# Side-chain replacements in a minibinder against a DUF937 domain-containing protein

The target is a DUF937 domain-containing protein from Hyphomicrobiales.

Target sequence: MGFLDSLQSALQGGQQGGGSNPLADALASVGGYQGVLAMLQKSGLGDRVESWLSTNSANLPIAPDEIKAALGDPHLQQLASQFGIPLDQVAGVLAQHLPAAVDQASPDGVLTTRSS

Starting binder sequence: SRARRRLYDSFERQLNDAERYVNGLLRAESRPAARAELLLLRRMVDNMQRSLAAARRSPGGDVPAFARDMEQRMALVIYLLAPFLRRAARRAQ

In silico complex, binder last:
């Protein structure tokens, strides 16, 4: 199994299965997408969360500093270990990828990680 | 053990492929934000390579836990890299 085979599978979207995906798996220690979104909402970023969950609105951006404030250093440290990068770069990864990832995980406006 | 060594060799090959692919994308990318993300991806690969080297020198480690961690981190790298490939495919039309 080579790197390119895995990459081509990801490009076809074959790795998308409900609420389970690599970013969600990396966030498991902080409660997955649902845990991260809850922390963002408590920090006053509910408008961003709503835009990402909506099927008909453009995803509002989020800054790395807003991620840092919402999650705090203990959660960022856990994620840094999972991502294999320094703590100060975790927020950048999340800021860049979280909006689209949440949008993709909520095709009907509801996170698929709650399916039974 | 032979099974442990084969597993780690497989991770090493995948990480070497990932490194080459990221470096190739960096050579072709001029947009500052995209370059910053590719450099982050390169750092993720580099850290995994360091973790693998450490694991090879620590024979008493928990191989199944390490393998799960490496597989999850590799899947994350692939997930974050895929948009660059989708963009490249669109530009080739």
């Amino acid at each position: 199994m080579g790197f390119l085979d895995s990459l081509q599978s990801a490009l076809q979207g074959g790795q998308q299965g409900g609420g389970s995906n690599p970013l969600a798996d990396a966030l498991a220690s902080v409660g997955g997408y649902q845990g991260v979104l809850a922390m963002l909402q408590k920090s006053g970023l509910g408008d961003r969360v709503e835009s990402w969950l909506s099927t008909n609105s453009a995803n509002l951006p989020i800054a790395p500093d807003e991620i840092k404030a919402a999650l705090g250093d203990p959660h960022l440290q856990q994620l840094a270990s999972q991502f294999g990068i320094p703590l100060d770069q975790v927020a950048g990864v999340l800021a860049q990828h979280l909006p689209a990832a949440v949008d993709q995980a909520s095709p009907d406006g509801v996170l698929t990680t709650r399916s039974s | 053990s032979r099974a442990r060594r084969r597993l780690y060799d497989s991770f090493e090959r995948q990480l070497n492929d990932a490194e080459r692919y990221v470096n190739g994308l960096l050579r072709a990318e001029s947009r500052p934000a995209a370059r910053a993300e590719l450099l982050l991806l390169r750092r993720m690969v580099d850290n995994m390579q360091r973790s693998l080297a450490a694991a090879r020198r620590s024979p008493g480690g928990d191989v199944p836990a390490f393998a799960r961690d490496m597989e999850q981190r590799m899947a994350l790298v692939i997930y974050l890299l895929a948009p660059f490939l989708r963009r490249a495919a669109r530009r080739a039309q």

All structures and effects on binding described here are computed predictions, and none has been tested by experiment.

## Arg73→Lys

The Arg73→Lys variant is predicted to bind the target about as well as the starting design, which remains the parent. In helix 3 of the binder, arginine only grazes target Ser81, Gln82 and Gly84, whereas lysine donates a hydrogen bond to the backbone of Ser81. The positive charge is conserved, and the new bond brings no evident advantage.

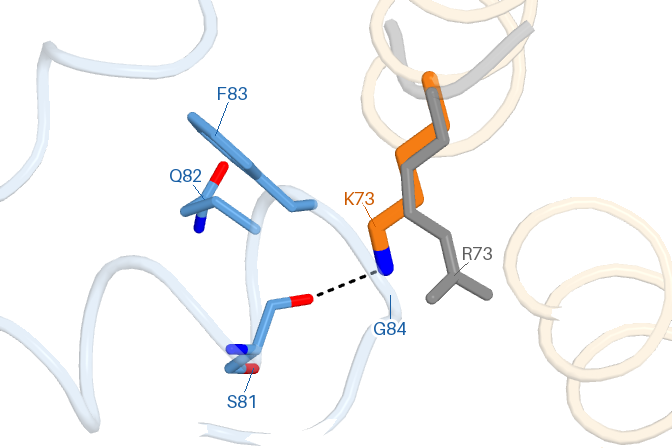
Arg73→Lys, with the old side chain in gray, the new one in orange and target Ser81, Gln82, Phe83 and Gly84 in blue. In every panel, a dashed line is a polar contact in that particular model; the discussion ignores those that don't recur across predictions.

## Asn47→Thr

Asn47→Thr produces essentially unaltered predicted binding and is not kept. Both side chains, projecting from binder helix 2, form a hydrogen bond to the backbone of Gly84 in a target loop. Threonine also rests against that glycine, and binder Arg73 gains a bond to the backbone of target Ser81, but these additions appear to count for little.

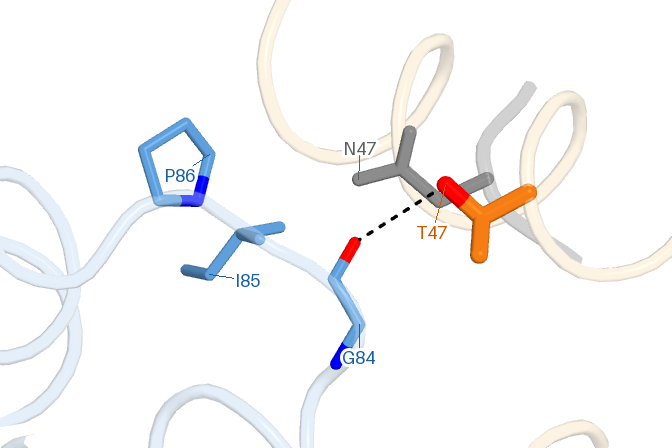
Asn47→Thr beside target Gly84, Ile85 and Pro86.

## Ile78→Val

Here Ile78→Val keeps modeled binding steady, and the parent stands. Valine is shorter by a methylene group, yet from binder helix 3 it reaches the same target residues, Phe3, Ser6 and Leu7. The extra carbon of isoleucine seems dispensable.

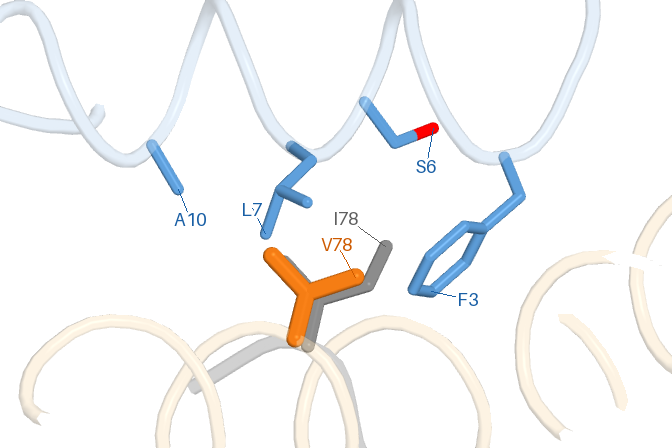
Ile78→Val with target Phe3, Ser6, Leu7 and Ala10.

## Leu40→Ile

The interface after Leu40→Ile is predicted to be more stable, and this design becomes the parent. Either isomer at this helix 2 position lies against target Ile85, Gln89 and Val93. Elsewhere, binder Arg86 gains a hydrogen bond to the backbone of target Leu11. Isoleucine may fit this largely nonpolar patch better, although the unchanged local contacts do not show why.

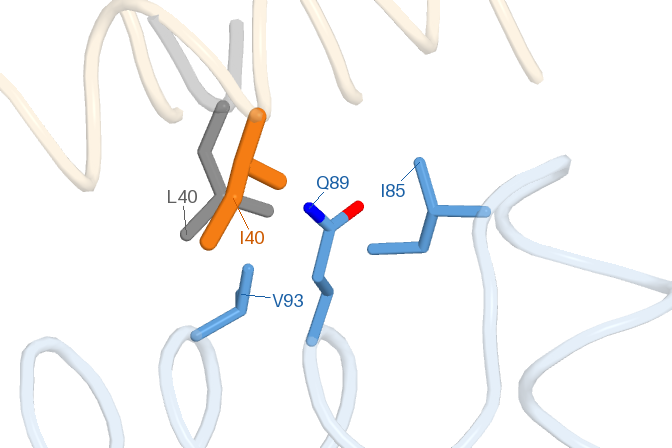
Leu40→Ile with target Ile85, Gln89 and Val93.

## Asn47→Ser

The Asn47→Ser form is computed to perform better than the parent and is carried forward. The parent's asparagine both touches target Gly84 and bonds to its backbone, while serine retains only the close contact. That hydrogen bond is evidently not required. Serine is smaller than both asparagine and threonine, so it may sit more easily against the target loop.

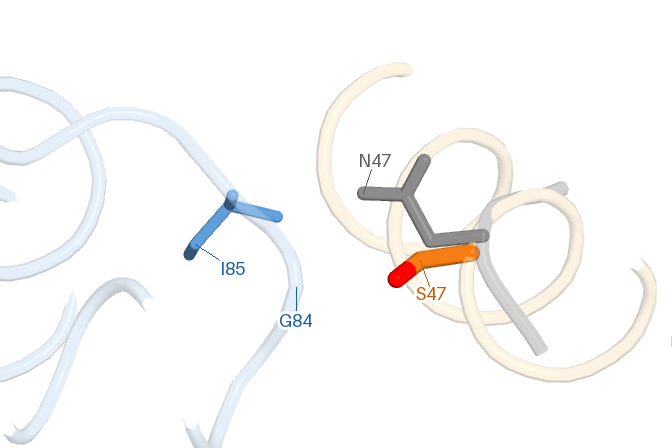
Asn47→Ser beside target Gly84 and Ile85.

## Gln14→Met + Ile78→Glu

Gln14→Met + Ile78→Glu appears to have little effect on predicted binding, and neither replacement is kept. In binder helix 1, Gln14 lies against target Gly2 and Phe3, whereas methionine only brushes Met1 and Phe3. Binder Glu78 maintains contact with target Phe3 and Leu7, presumably through its methylene groups, and forms a hydrogen bond with Ser6.

Binder Leu81 also reaches target Phe3, while Arg86 loses its bond to the backbone of target Ala10. These gains and losses may offset one another.

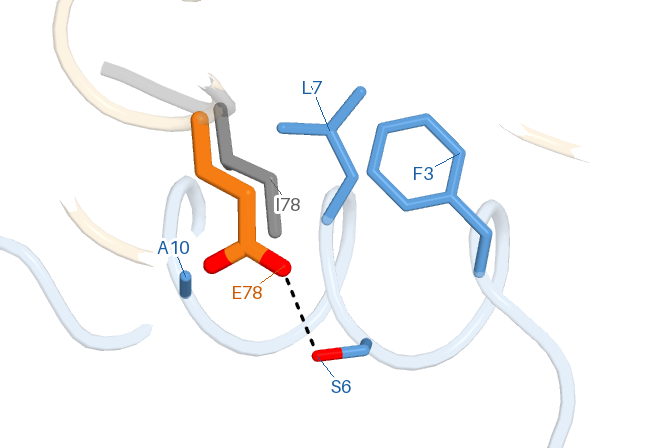
Ile78→Glu with target Phe3, Ser6, Leu7 and Ala10.

## Gln72→Ile + Ala75→Gly

Gln72→Ile + Ala75→Gly is expected to leave the binder better able to bind, and both helix 3 replacements enter the parent. Gln72 makes only marginal contact with target Asp25, whereas isoleucine settles against Ala26, a suitably nonpolar partner. Removing the methyl group of Ala75 gives up most of its contact with target Pro22. The new hydrophobic contact is a possible source of the gain, but neither replacement is tested alone.

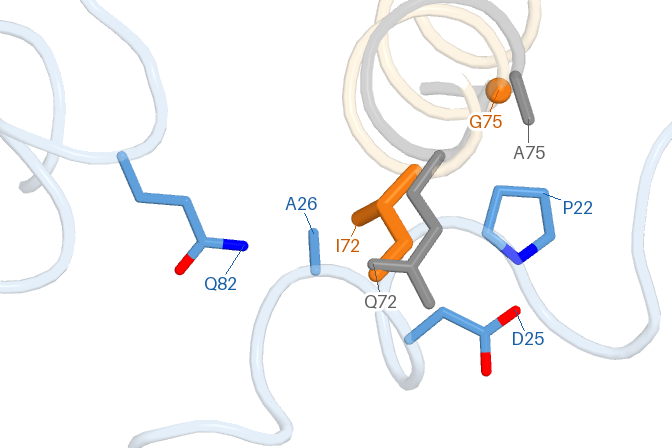
Gln72→Ile + Ala75→Gly with target Pro22, Asp25, Ala26 and Gln82.

## Ile40→Leu + Arg43→Ser

What Ile40→Leu + Arg43→Ser produces is much weaker predicted binding, and the pair is discarded. Leucine meets target Ile85 and Gln89 just as the parent's isoleucine does. A turn along helix 2, the long Arg43 side chain lies across target Ile85 and Pro86, whereas serine scarcely reaches Gly84 and Ile85. Binder Arg86 also loses its bond to the backbone of target Leu11.

The design both reverses an earlier favorable replacement and uncovers part of the target loop, and each may contribute to the loss.

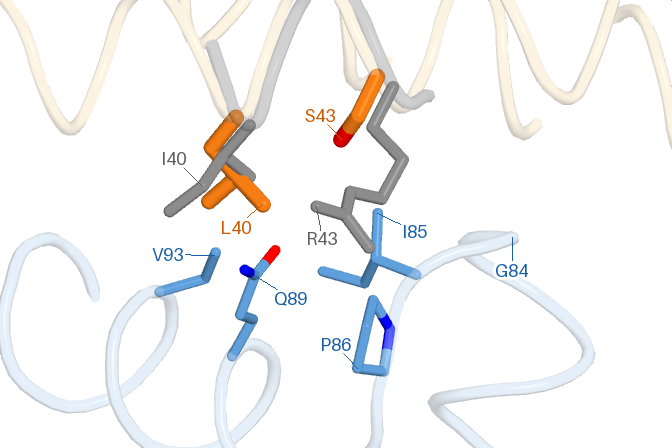
Ile40→Leu + Arg43→Ser with target Gly84, Ile85, Pro86, Gln89 and Val93.

## Tyr21→Phe + Met44→Phe

Here Tyr21→Phe + Met44→Phe sharply lowers modeled binding, so the parent is retained. In helix 1, Phe21 covers the same target residues as tyrosine: Phe3, Leu4 and Leu7. In helix 2, Phe44 keeps methionine's contact with target Ile85 and adds Phe83, but binder Ile40 loses its hold on Ile85. Binder Gln14 and Leu81 gain contacts with target Gly2 and Phe3, respectively.

A rigid ring in place of flexible methionine may crowd the loop despite the added contacts, though a cost from losing the tyrosine hydroxyl cannot be excluded.

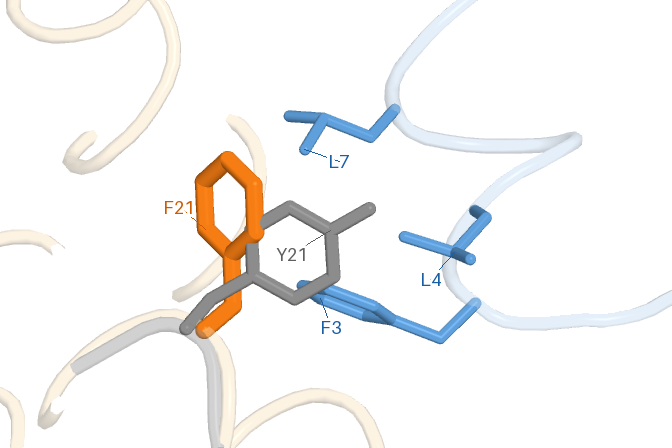
Tyr21→Phe with target Phe3, Leu4 and Leu7.

## Pro83→Ala + Arg87→Lys

After Pro83→Ala + Arg87→Lys, the modeled interface is plausibly more stable, and this design becomes the parent. Neither original residue touches the target consistently, and Ala83 and Lys87 only skim target His97 and Gln96, respectively.

Other contacts shift. Binder Ile72 gains target Asp25, and Leu81 gains target Phe3 and Leu7. Binder Gln14 and Met74 draw away from Phe3, and Arg86 loses its bond to the backbone of target Leu11. Proline lacks the amide hydrogen used in helical bonding, so its removal may let helix 3 seat differently, but that effect is not separated from the lysine's.

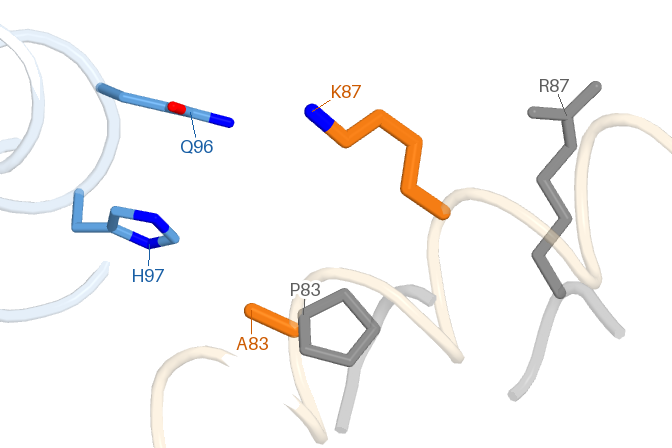
Pro83→Ala + Arg87→Lys near target Gln96 and His97.

## Tyr79→Pro + Ala83→Leu

The Tyr79→Pro + Ala83→Leu form is predicted to perform far worse than the parent and is dropped. In the parent, Tyr79 rests on target Pro22 and Ala83 lightly touches target His97. The variant cannot be placed reliably on the target, so its contacts are unknown. A proline within helix 3 could distort the binding face, and the bulkier leucine might also interfere.

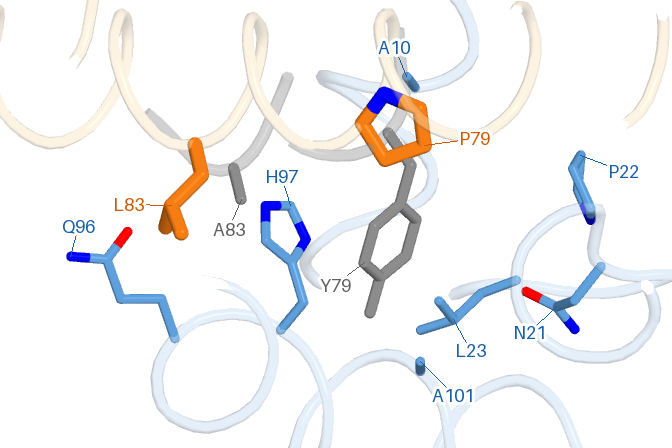
Tyr79→Pro + Ala83→Leu with target residues including Pro22, Leu23, Gln96 and His97.

## Leu76→Phe + Tyr79→Val

Leu76→Phe + Tyr79→Val appears to impair predicted binding severely and is not adopted. Binder Leu76 fits among target Leu23, Ala26 and Phe83, while phenylalanine keeps Leu23 and Phe83 but exchanges Ala26 for Val93. Val79 still meets target Pro22, and binder Arg43 loses contact with target Ile85.

Both new residues are hydrophobic, which suggests a problem of shape. The ring may be too bulky at position 76, or valine may be a poor substitute for tyrosine's broad face.

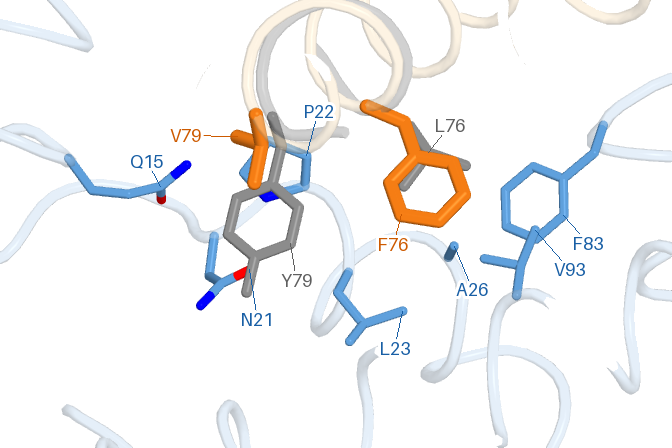
Leu76→Phe + Tyr79→Val with target residues including Pro22, Leu23, Ala26, Phe83 and Val93.

## Gly75→Met

Gly75→Met is expected to leave the binder about as able to bind as before, and glycine stays. Methionine restores close contact between this helix 3 position and target Pro22, which glycine hardly reaches. Tolerance of such different sizes suggests that the position contributes little, and that the earlier gain did not depend on making room here.

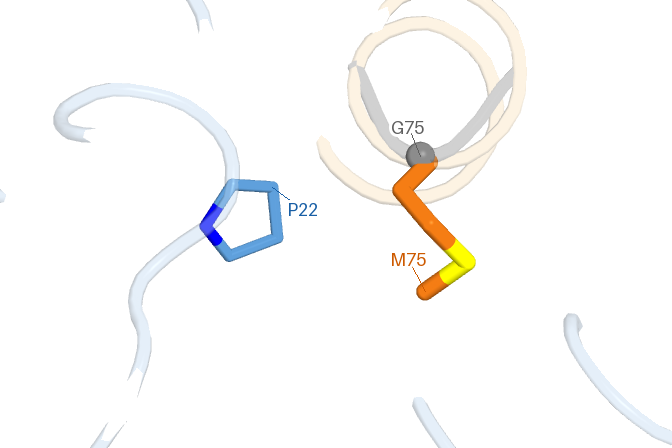
Gly75→Met beside target Pro22.

## Arg73→Leu + Met74→Arg

Arg73→Leu + Met74→Arg yields much the same computed binding, and the parent is unchanged. Binder position 73 trades a hydrogen bond to the backbone of target Gln82 for nonpolar contact with Gln82 and Phe83. Position 74 trades a faint contact with target Phe3 for a hydrogen bond to Ser6. Helix 3 keeps its net charge, and the two replacements may be individually neutral or may compensate for each other.

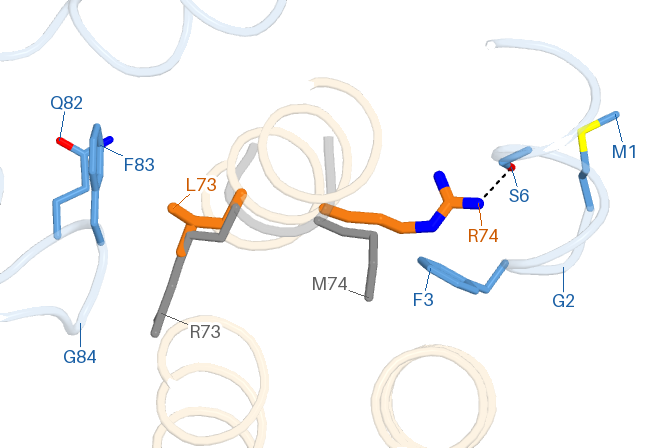
Arg73→Leu + Met74→Arg with target residues including Phe3, Ser6, Gln82 and Phe83.

## Glu37→His + Met44→Ile

Here Glu37→His + Met44→Ile lowers predicted binding, and neither helix 2 replacement is kept. Glu37 forms a hydrogen bond with target Gln96, whereas histidine makes only glancing contact with Gln96 and His97. Ile44 preserves methionine's contact with target Ile85. Binder Tyr79 gains target His97, but Leu76 loses target Leu23. The missing hydrogen bond, the branched side chain at position 44, or both could account for the decline.

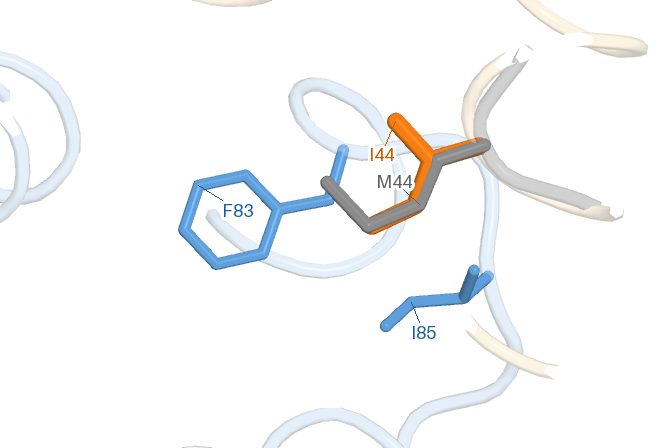
Met44→Ile with target Phe83 and Ile85.

## Leu80→His

The interface after Leu80→His is predicted to be far less stable, and leucine is retained. From binder helix 3, Leu80 lies against target Val93 and His97. Histidine stays in contact with His97 and forms a hydrogen bond to it, but gives up Val93. Binder Tyr79 gains target His97, while Ile40 loses target Ile85 and Arg73 loses its bond to the backbone of target Gln82.

This single replacement suggests that a new polar bond cannot make up for lost aliphatic packing at this site.

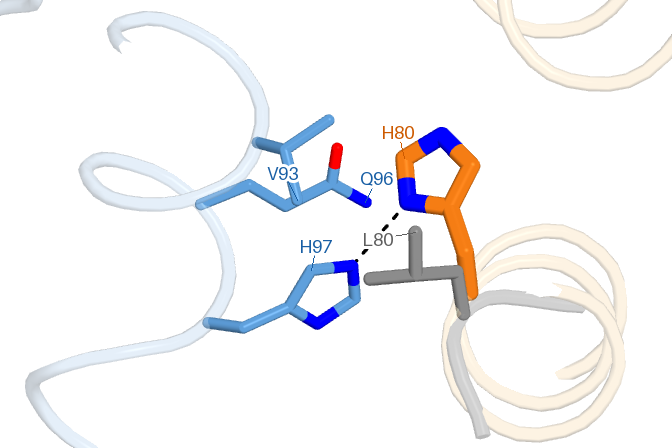
Leu80→His with target Val93, Gln96 and His97.

## Ile40→Met

The Ile40→Met form is computed to perform on a par with the parent, which keeps isoleucine. Methionine retains target Ile85 and Gln89 and extends to Val93. Binder Tyr79 gains target His97, but Glu37 loses its bond to target Gln96 and Leu76 loses target Leu23. Because unbranched methionine serves about as well, β-branching alone is unlikely to explain the earlier advantage of isoleucine over leucine.

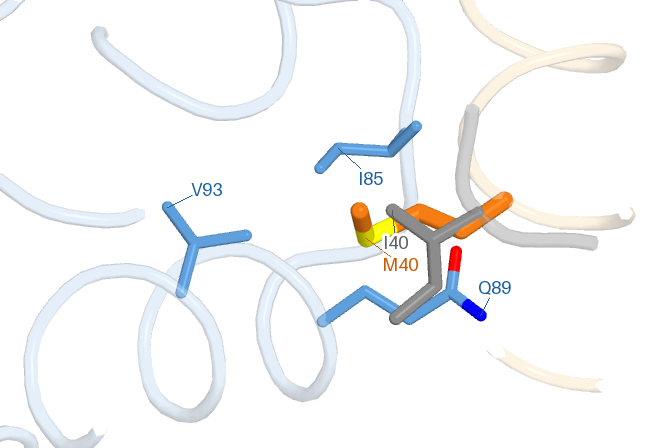
Ile40→Met with target Ile85, Gln89 and Val93.

## Leu40→Ile + Asn47→Ser + Gln72→Ile + Ala75→Gly + Pro83→Ala + Arg87→Lys

The best design overall carries these replacements. It is predicted to bind far better than the starting design, and its interface is modeled with confidence.

Final binder sequence: SRARRRLYDSFERQLNDAERYVNGLLRAESRPAARAELLILRRMVDSMQRSLAAARRSPGGDVPAFARDMEIRMGLVIYLLAAFLRKAARRAQ

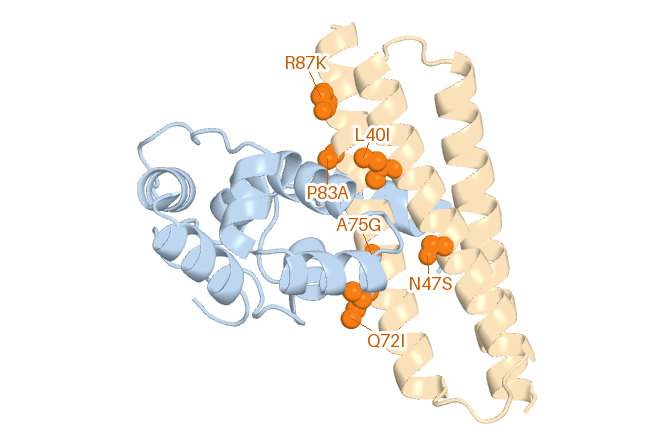
The final complex, with the target in pale blue, the binder in pale orange and side chains that differ from the start as orange spheres.

The predictions favor a mostly hydrophobic binding face. The target's N-terminal helix, from Phe3 to Leu11, is covered by binder Asp17, Ala18, Tyr21, Ile78, Leu81, Ala82, Leu85 and Arg86. Binder Ile72, Leu76 and Tyr79 cover the surface formed by target Pro22, Leu23, Ala26 and Phe83, while Leu80 supplies aliphatic contact to target Val93 and His97. Around the target's Gly84–Pro86 loop, the favored binder residues are isoleucine or methionine at 40, a long arginine at 43, flexible methionine at 44 and small serine at 47. Binder Glu37, Arg73 and Arg86 add hydrogen bonds to target Gln96 and the backbones of Gln82 and Ala10, respectively. Binder positions 73, 74, 75 and 78 tolerate the alternatives examined.

The predictions disfavor histidine at binder position 80. With less certainty about the individual cause, the paired designs also argue against proline at 79 or 83, phenylalanine at 44 or 76, shortening Arg43 or Tyr79, and replacing Glu37 and Met44 together. An added hydrogen bond or contact does not reliably improve predicted binding, and preserving the fit of the nonpolar side chains appears to matter more.